The target is a YukD-family type VII secretion protein from Gemella. Its site, recognized here by an antibody Fv, spans a helix, neighboring strands and nearby loops.

Target sequence: MNTEYIDISLDFRKYIDKVVDIRVPNNMTVKELLKIIVESYGLPLEIKNPSIRVENFNVMLTGFSFLYSSQYVRNGSLLVVEKL

Starting design: VH: QVQLVESGGGVVRPGRSLRLSCAASGFKLSYFIMNWVRQAPGKGLEWVAYIGFDGKTKYYRDSVKGRFTISRDDSKNTLYLQMNSLRTEDTAVYYCARGFFLSPRYPKGQGVFLVWGLGTTVTVSS VL: DIVMTQSPLSLSVTPGEPASISCRSSQSLVNSKGFNLLDWYLQKPGHSPQLLIYLVSNRFSGVPDRFSGSGSGTEYTLKISRVEAEDVGVYYCMQNLQRSVTFGQGTKLEIK

Folding the sequences together gives this model.
Amino acid sequence: MNTEYIDISLDFRKYIDKVVDIRVPNNMTVKELLKIIVESYGLPLEIKNPSIRVENFNVMLTGFSFLYSSQYVRNGSLLVVEKL
Amino acid sequence: QVQLVESGGGVVRPGRSLRLSCAASGFKLSYFIMNWVRQAPGKGLEWVAYIGFDGKTKYYRDSVKGRFTISRDDSKNTLYLQMNSLRTEDTAVYYCARGFFLSPRYPKGQGVFLVWGLGTTVTVSS
Amino acid sequence: DIVMTQSPLSLSVTPGEPASISCRSSQSLVNSKGFNLLDWYLQKPGHSPQLLIYLVSNRFSGVPDRFSGSGSGTEYTLKISRVEAEDVGVYYCMQNLQRSVTFGQGTKLEIK
């Protein structure tokens, strides 16, 4: 199976006025992704028990879900941060 | 928190070998491309080596090719640089740097250096 | 290797005054998709480098808006509209067109 980078957007606007366009490997969990982004961009957020929603499909992923585990998480996906 | 700590630097004579280590904490090394960047005393930054997250894709600056080997052990969360046949011009502070994806506009496998270690000093002198 | 040449190599600036740093590459940094692959880093005294500007003109998170980048092809500029004491350090441009990335020589900015 090819481990490849995917191009996604993370929408934090429920919490801060920030949408992040990024390229990431798909073999990380949602929680790991959010922690990396918060740390990398120095965002004033603490990640505890997060969840995201894949926009346009209303599919929810918990913090333990791997990005590759959802067919709806792919190049061009907008991932809306619902819980931290 | 997120940290990179280099070790293994020292003072050696030309022709000898050193092995640098870069211990990662607060994140899984396996998610990132990694680089070594060096800085000679009073000089600018110089890229040395690159390793992809799969541990197989490797690139070196021409002046170290054949002498240096970059490697990673993701189970130990550690990056390495094996430096053989050291020369006086290899004298520098060596940083490991976490390369990452900031924009899909970069070529695949390339990014910027957001997280840097504190550096370890290598001095090669007679 | 792509050679990156910075000018000036040293600046001494009165606080509140502007500063401008030029970066020239030995070949175009434009890729096949039309993007200019040039980034800027700052190394503050006693610290490791930090990203300031990526892809010519995009300020990284937390970078003040007094920093701006411009340019294309082989010529790029970093400007600081009003220099502050915290801006001291060495500024590097870096080409990111090739995986064998290269830095300029650095421009040391000091407060007068």
């Amino acid at each position: 199976m090819n481990t490849e980078y995917i191009d996604i957007s993370l929408d934090f606007r429920k919490y801060i006025d920030k949408v992040v366009d990024i390229r990431v490997p798909n073999n990380m969990t949602v929680k790991e992704l959010l922690k990396i982004i918060v740390e990398s961009y120095g965002l004033p957020l603490e990640i505890k028990n997060p969840s995201i929603r894949v926009e346009n499909f209303n599919v929810m992923l918990t913090g333990f879900s791997f990005l590759y585990s959802s067919q709806y998480v792919r190049n061009g996906s907008l991932l809306v941060v619902e819980k931290l | 928190q997120v940290q990179l700590v280099e070790s293994g630097g020292g003072v050696v004579r030309p022709g000898r070998s050193l092995r640098l280590s870069c211990a990662a904490s607060g994140f899984k090394l396996s998610y990132f491309i990694m680089n070594w960047v060096r800085q000679a005393p009073g000089k600018g930054l110089e890229w040395v080596a690159y390793i992809g997250f799969d541990g197989k894709t490797k690139y070196y600056r021409d002046s170290v090719k054949g002498r240096f080997t970059i490697s990673r052990d993701d189970s130990k969360n550690t990056l390495y640089l094996q430096m053989n046949s050291l020369r006086t011009e290899d004298t520098a502070v060596y940083y490991c740097a976490r390369g990452f994806f900031l924009s899909p506009r970069y070529p695949k496998g390339q990014g910027v250096f957001l997280v840097w270690g504190l550096g370890t000093t290598v001095t090669v002198s007679s | 290797d792509i050679v990156m040449t910075q000018s000036p190599l040293s600046l001494s600036v009165t606080p509140g005054e502007p500063a401008s740093i030029s970066c020239r590459s030995s070949q175009s940094l434009v890729n096949s998709k039309g993007f200019n692959l040039l980034d800027w880093y700052l190394q503050k005294p006693g610290h490791s480098p930090q990203l300031l500007i990526y892809l010519v003109s995009n300020r990284f998170s937390g970078v003040p808006d007094r920093f701006s980048g411009s340019g294309s092809g082989t010529e790029y500029t970093l400007k600081i509209s009003r220099v502050e004491a915290e801006d001291v350090g060495v500024y590097y441009c870096m080409q990111n067109l090739q995986r064998s990335v290269t830095f300029g020589q650095g421009t040391k900015l000091e407060i007068k």

Every structure and binding effect described here is computed, not measured. Numbering runs sequentially along each chain. Binder residues are marked VH or VL, and unmarked residues belong to the target.

At the start, VH Lys28 and VH Arg98 form salt bridges with Glu32 and Glu39 on the helix, while CDR-H3 reaches across to Arg23 on a strand. Each trial modifies the best design so far, called the incumbent.

Problem: VL Phe60 grazes Ser40, while VL Ser61 rests against Tyr41 and hydrogen-bonds to its backbone. What do VL F60S and S61M do?

Solution: Predicted binding is about the same, so the incumbent stays. VL Ser60 makes no lasting contact, and VL Met61 lies against Tyr41 and Gly42. New contacts, including a backbone hydrogen bond between VH Leu102 and Tyr41, may offset the lost serine bond.

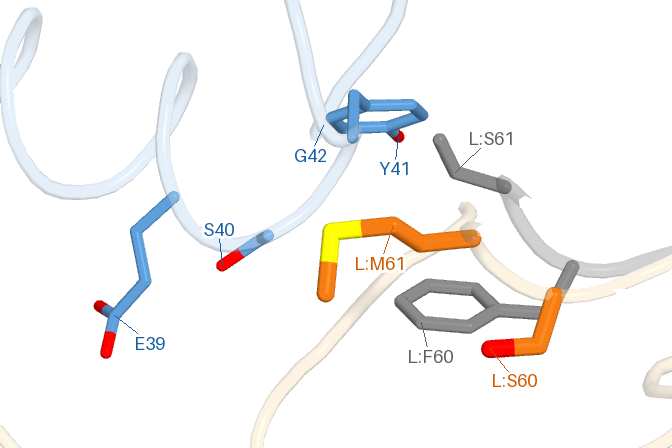
VL F60S and S61M near Ser40, Tyr41 and Gly42, with old side chains in gray overlaid on the new pose, new ones in orange and target residues in blue. These views use one predicted model apiece and draw its polar contacts as dashes; a bond that most other predictions lack is treated as absent in the text.

Problem: VH Tyr31 touches Asn27, Met28 and Glu32, hydrogen-bonding to the last, while VL Arg99 has no stable contact. What follows from VH Y31F and VL R99T?

Solution: The pair is predicted to strengthen binding and becomes the incumbent. VH Phe31 gives up the hydrogen bond but keeps its neighbors and adds Ile36. VL Thr99 stays off the target, so better nonpolar packing is a plausible explanation, though neither substitution is tested alone.

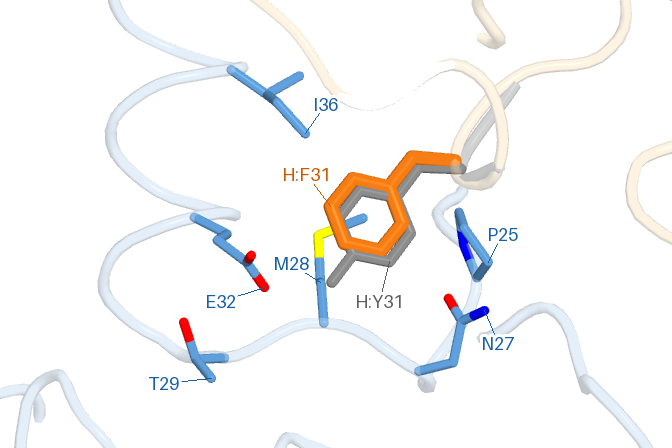
VH Y31F among Asn27, Met28, Glu32 and Ile36.

Problem: VH Phe32 leans on Ile36, and VH Phe53 covers Thr3, Tyr5 and Pro25. How do VH F32I and F53Y fare?

Solution: They are expected to reduce affinity sharply and are dropped. The variant cannot be placed reliably on the target, so its contacts offer no explanation.

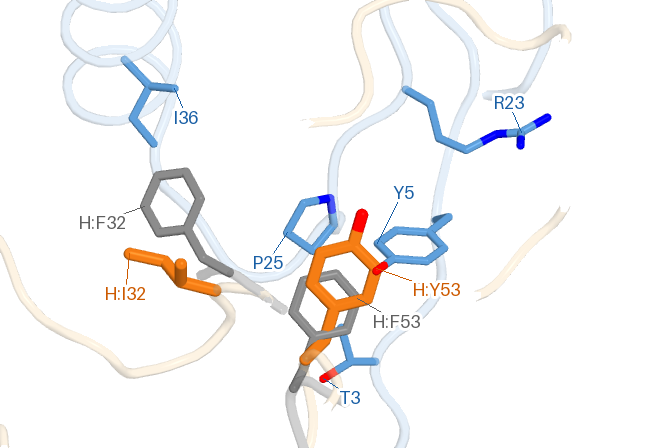
VH F32I and F53Y, overlaid on the earlier pose, near Thr3, Tyr5, Pro25 and Ile36.

Problem: VH Phe31 sits against Asn27, Met28, Glu32 and Ile36, and VH Phe53 against Thr3, Tyr5 and Pro25. What about VH F31R and F53D?

Solution: Binding is predicted to weaken greatly, and the incumbent stands. Again no dependable pose emerges. Charged groups are costly to bury and probably replace these packed rings poorly.

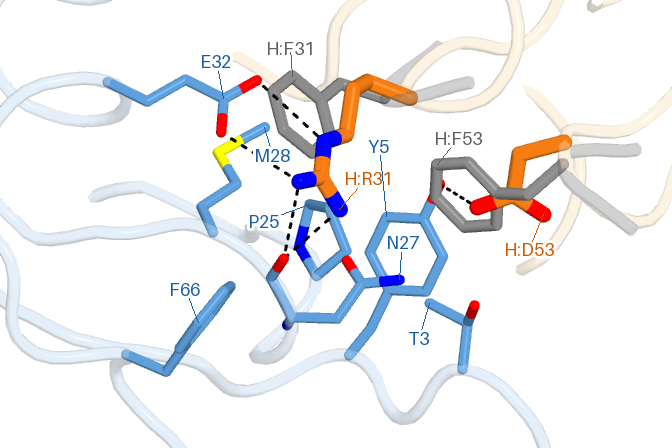
VH F31R and F53D with Tyr5, Pro25, Met28 and Glu32.

Problem: VH Phe53 has the same partners, while VH Pro104 touches Asp7 and Asp21 and makes a backbone hydrogen bond to Arg23. What do VH F53W and P104N bring?

Solution: Expected affinity hardly moves, and neither is kept. VH Trp53 covers the same patch, and VH Asn104 retains the Asp7 contact and the Arg23 bond. The patch apparently has room for a larger ring.

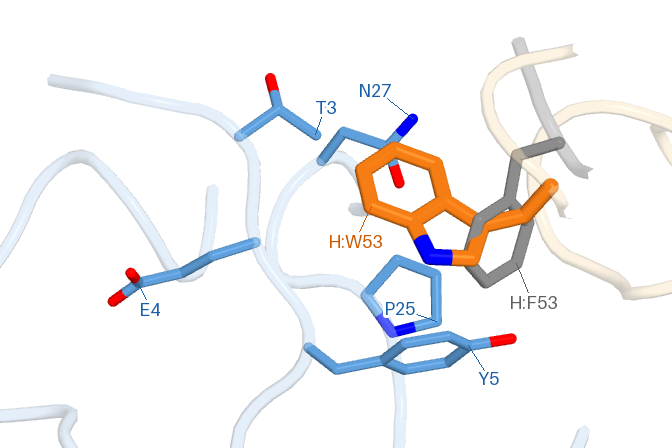
VH F53W beside Thr3, Tyr5 and Pro25.

Problem: VH Phe101 contacts Tyr5 and Arg23, pairing backbones with the latter, and VL Ser61 bonds to the Tyr41 backbone. What happens with VH F101Q and VL S61T?

Solution: The incumbent remains, as predicted binding is essentially unchanged. VH Gln101 keeps only the packing against Arg23, while VL Thr61 preserves the hydrogen bond and also reaches Gly42. Either the ring matters little or the substitutions offset each other.

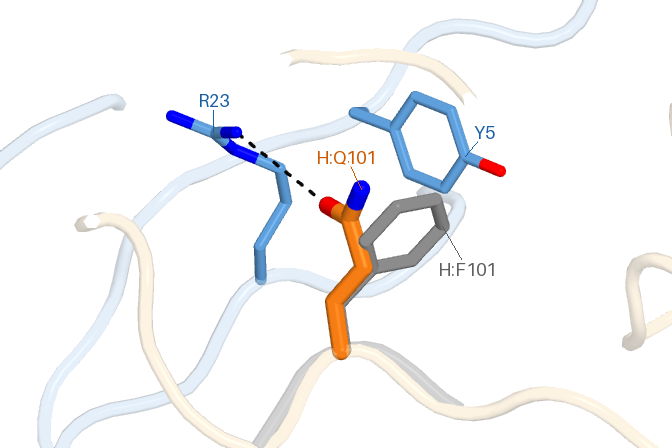
VH F101Q beside Tyr5 and Arg23.

Problem: VH Ile33 only brushes Tyr5, and VH Phe100 rests on Ile36 and Ser40. What is the effect of VH I33D and F100L?

Solution: Together they are expected to enhance affinity, and both carry forward. VH Asp33 hydrogen-bonds to Tyr5, and VH Leu100 packs against Ile22 instead of the helix. The gain may come from a carboxylate partnering the tyrosine, a better aliphatic fit, or both.

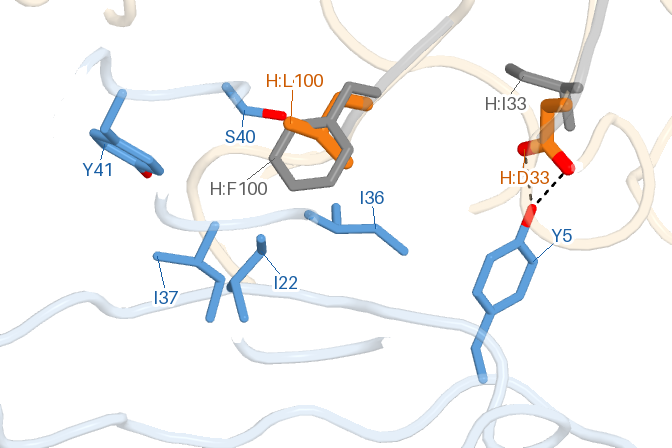
VH I33D and F100L with Tyr5, Ile22, Ile36 and Ser40.

Problem: VH Pro104 touches Asp7, and both it and VH Tyr106 make backbone hydrogen bonds to Arg23. What comes of VH P104K and Y106S?

Solution: Little change in binding is predicted, so the incumbent holds. VH Lys104 meets Asp21, and VH Ser106 just skims Arg23. Both hydrogen bonds disappear, suggesting that they are dispensable.

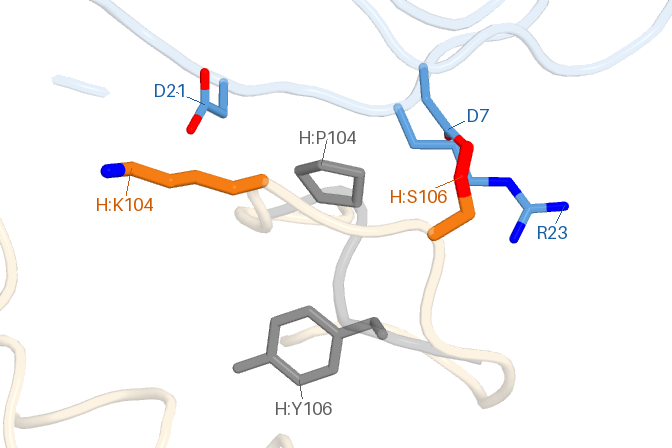
VH P104K and Y106S near Asp7, Asp21 and Arg23, with the old binder overlaid on the new pose.

Problem: VH Phe101 still engages Tyr5 and Arg23, while VH Leu114 scarcely reaches Ser40. How do VH F101L and L114I compare?

Solution: Affinity is expected to stay about level, and the pair is set aside. Both new residues reproduce the old contacts, including the backbone pairing with Arg23, so VH position 101 seems not to need an aromatic ring.

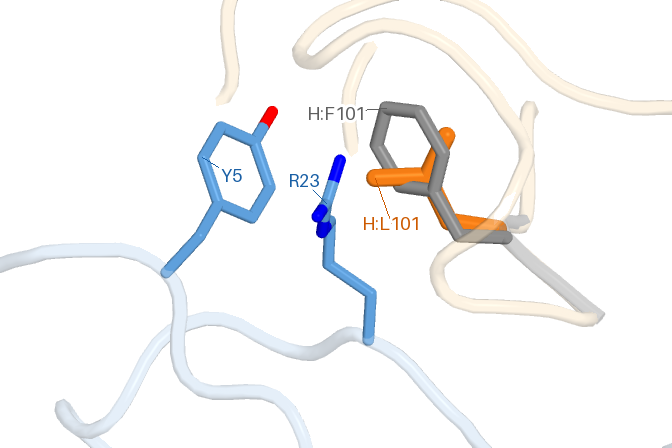
VH F101L beside Tyr5 and Arg23.

Problem: VH Leu102 lies against Tyr41, and VH Tyr106 has its backbone hydrogen bond to Arg23. What do VH L102K and Y106F do?

Solution: They are predicted to weaken binding greatly and are discarded. VH Lys102 leaves Tyr41 and takes over the Arg23 backbone pairing from VH Phe101, while VH Phe106 loses touch with the target. Replacing a hydrophobic anchor with a charge may have shifted the loop.

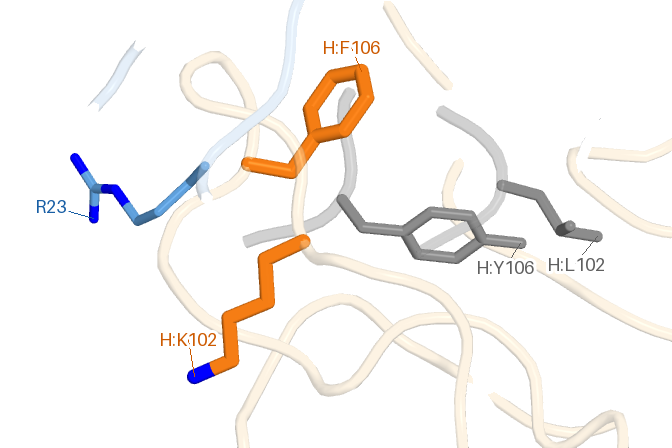
VH L102K and Y106F near Arg23, with the old binder overlaid on the new pose.

Problem: VH Phe32 contacts Ile36, and VH Val115 lightly touches Glu39. What results from VH F32L and V115Y?

Solution: A large reduction in affinity is expected, leaving the incumbent in place. VH Tyr115 meets Glu39 and Ser40 and bonds to the Glu39 backbone, but VH Leu32 loses Ile36 and VH Phe31 loses Asn27. Both trials replacing VH Phe32 fare badly, suggesting that its ring matters, though neither isolates it.

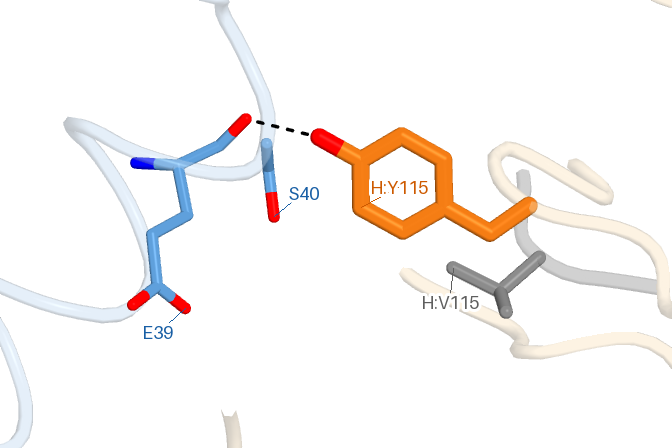
VH V115Y beside Glu39 and Ser40.

Problem: VH Phe53 covers Thr3, Glu4, Tyr5 and Pro25, while VH Arg98 forms a salt bridge with Glu39 and a hydrogen bond with Ser40. What about VH F53M and R98N?

Solution: Binding is predicted to weaken markedly, so neither is adopted. VH Met53 holds most of its patch, but VH Asn98 has no stable contact, and VH Asp33 loses its bond to Tyr5. Short, neutral asparagine probably cannot stand in for arginine.

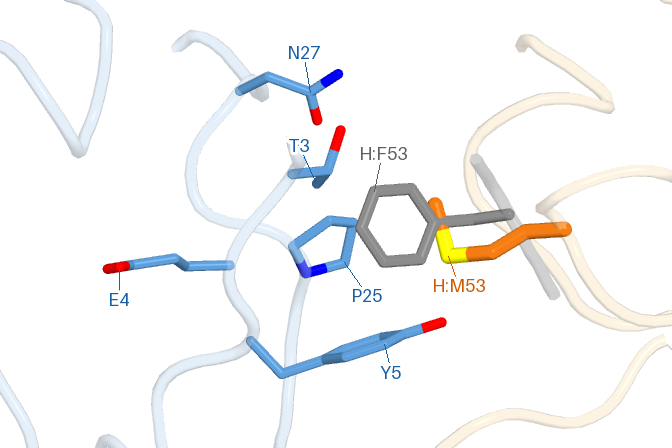
VH F53M beside Thr3, Glu4, Tyr5 and Pro25.

Problem: VH Arg98 holds Glu39 and Ser40, and VH Pro104 meets Asp7 and Arg23. How do VH R98N and P104D fare?

Solution: This pair is expected to reduce affinity steeply and is rejected. VH Asn98 again sits idle, while VH Asp104 loses the Arg23 bond and presses against Asp7. Repulsion between these acids likely compounds the missing salt bridge.

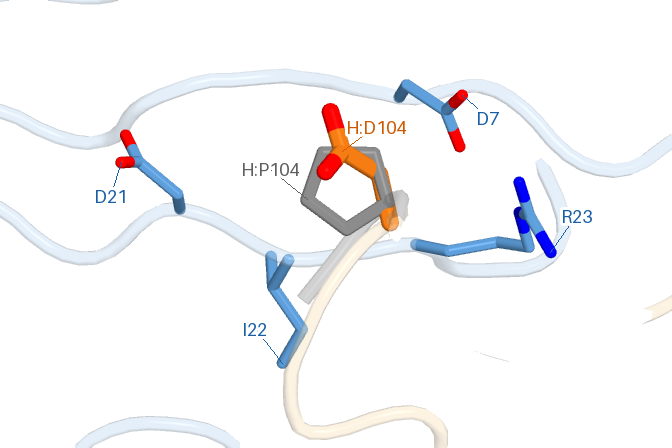
VH P104D near Asp7, Asp21 and Arg23.

Problem: VH Gly52 has no lasting contact, and VH Phe101 touches Tyr5 and pairs backbones with Arg23. What happens with VH G52S and F101D?

Solution: These substitutions are predicted to strengthen binding, giving a new incumbent. VH Ser52 grazes Tyr5, and VH Asp101 keeps the packing and backbone bond with Arg23. Nearby, VH Arg105 gains a salt bridge to Asp21 and VH Pro104 settles against Ile22 and Arg23, although VH Tyr106 loses its bond. The loop may sit better overall, but neither substitution can claim that alone.

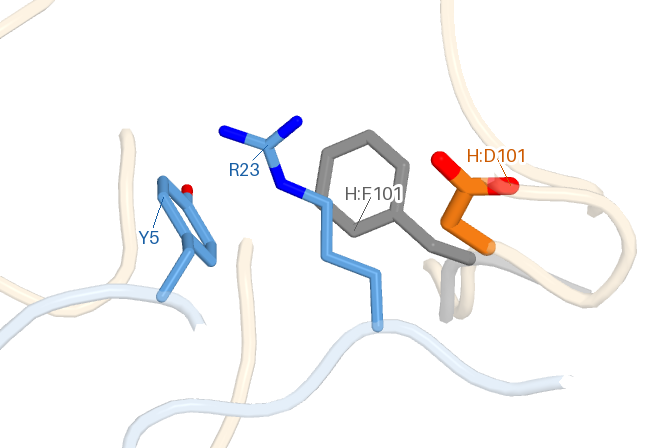
VH F101D beside Tyr5 and Arg23.

Problem: VH Asp33 touches and hydrogen-bonds to Tyr5, and VL Phe60 now rests on Tyr41. What follows from VH D33M and VL F60S?

Solution: Expected affinity is greatly reduced, and the incumbent stays. VH Met33 merely brushes Tyr5, while VL Ser60 and VL Ser61 both lose Tyr41. VL F60S is tolerated in the first trial, which points toward the lost Tyr5 bond, but the ring has a firmer contact here, so both losses may count.

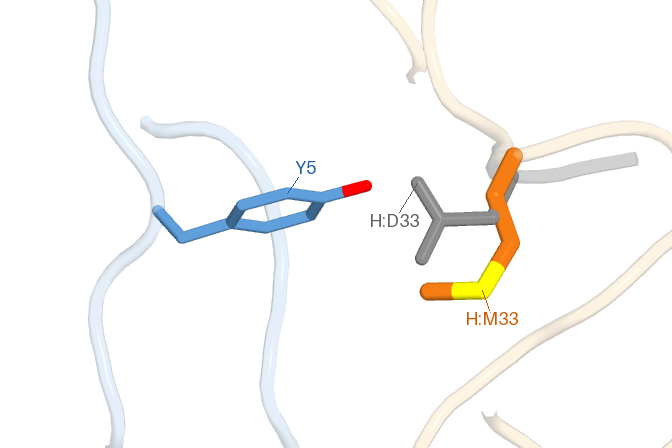
VH D33M beside Tyr5.

The best design carries VH Y31F, I33D, G52S, F100L and F101D with VL R99T, a set predicted to strengthen binding greatly over the start.

Final design: VH: QVQLVESGGGVVRPGRSLRLSCAASGFKLSFFDMNWVRQAPGKGLEWVAYISFDGKTKYYRDSVKGRFTISRDDSKNTLYLQMNSLRTEDTAVYYCARGLDLSPRYPKGQGVFLVWGLGTTVTVSS VL: DIVMTQSPLSLSVTPGEPASISCRSSQSLVNSKGFNLLDWYLQKPGHSPQLLIYLVSNRFSGVPDRFSGSGSGTEYTLKISRVEAEDVGVYYCMQNLQTSVTFGQGTKLEIK

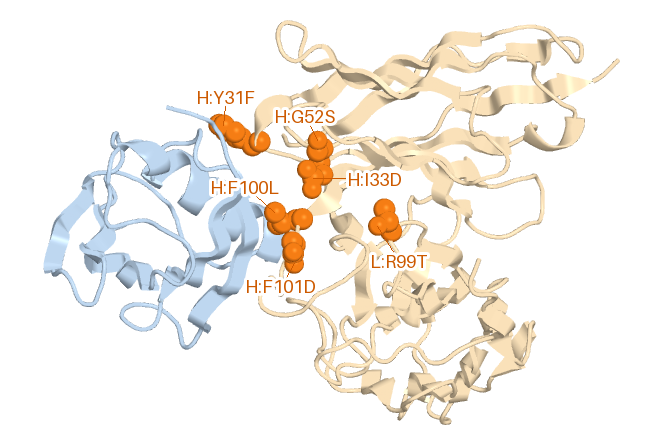
The final complex, with the target in pale blue, the binder in pale orange and substituted side chains as orange spheres.

Along the helix, the predictions favor positive charges at VH 28 and 98 facing Glu32 and Glu39, with phenylalanines at VH 31 and 32 against Ile36. They favor surrounding Tyr41 with nonpolar VH Leu102 and VL Phe60, alongside the more replaceable VL Ser61.

On the strands, they favor a hydrogen-bond acceptor at VH 33 for Tyr5, a large hydrophobic ring at VH 53, leucine at VH 100 for Ile22, and VH Arg105 opposite Asp21. VH 101 tolerates several side chains, with aspartate doing best in the company of VH Ser52.

The predictions disfavor charges at VH 31, 53 and 102, an acid beside Asp7, and removal of VH Phe32, VH Asp33 or VH Arg98. Because these lessons come from paired substitutions, each remains an inference about the individual position.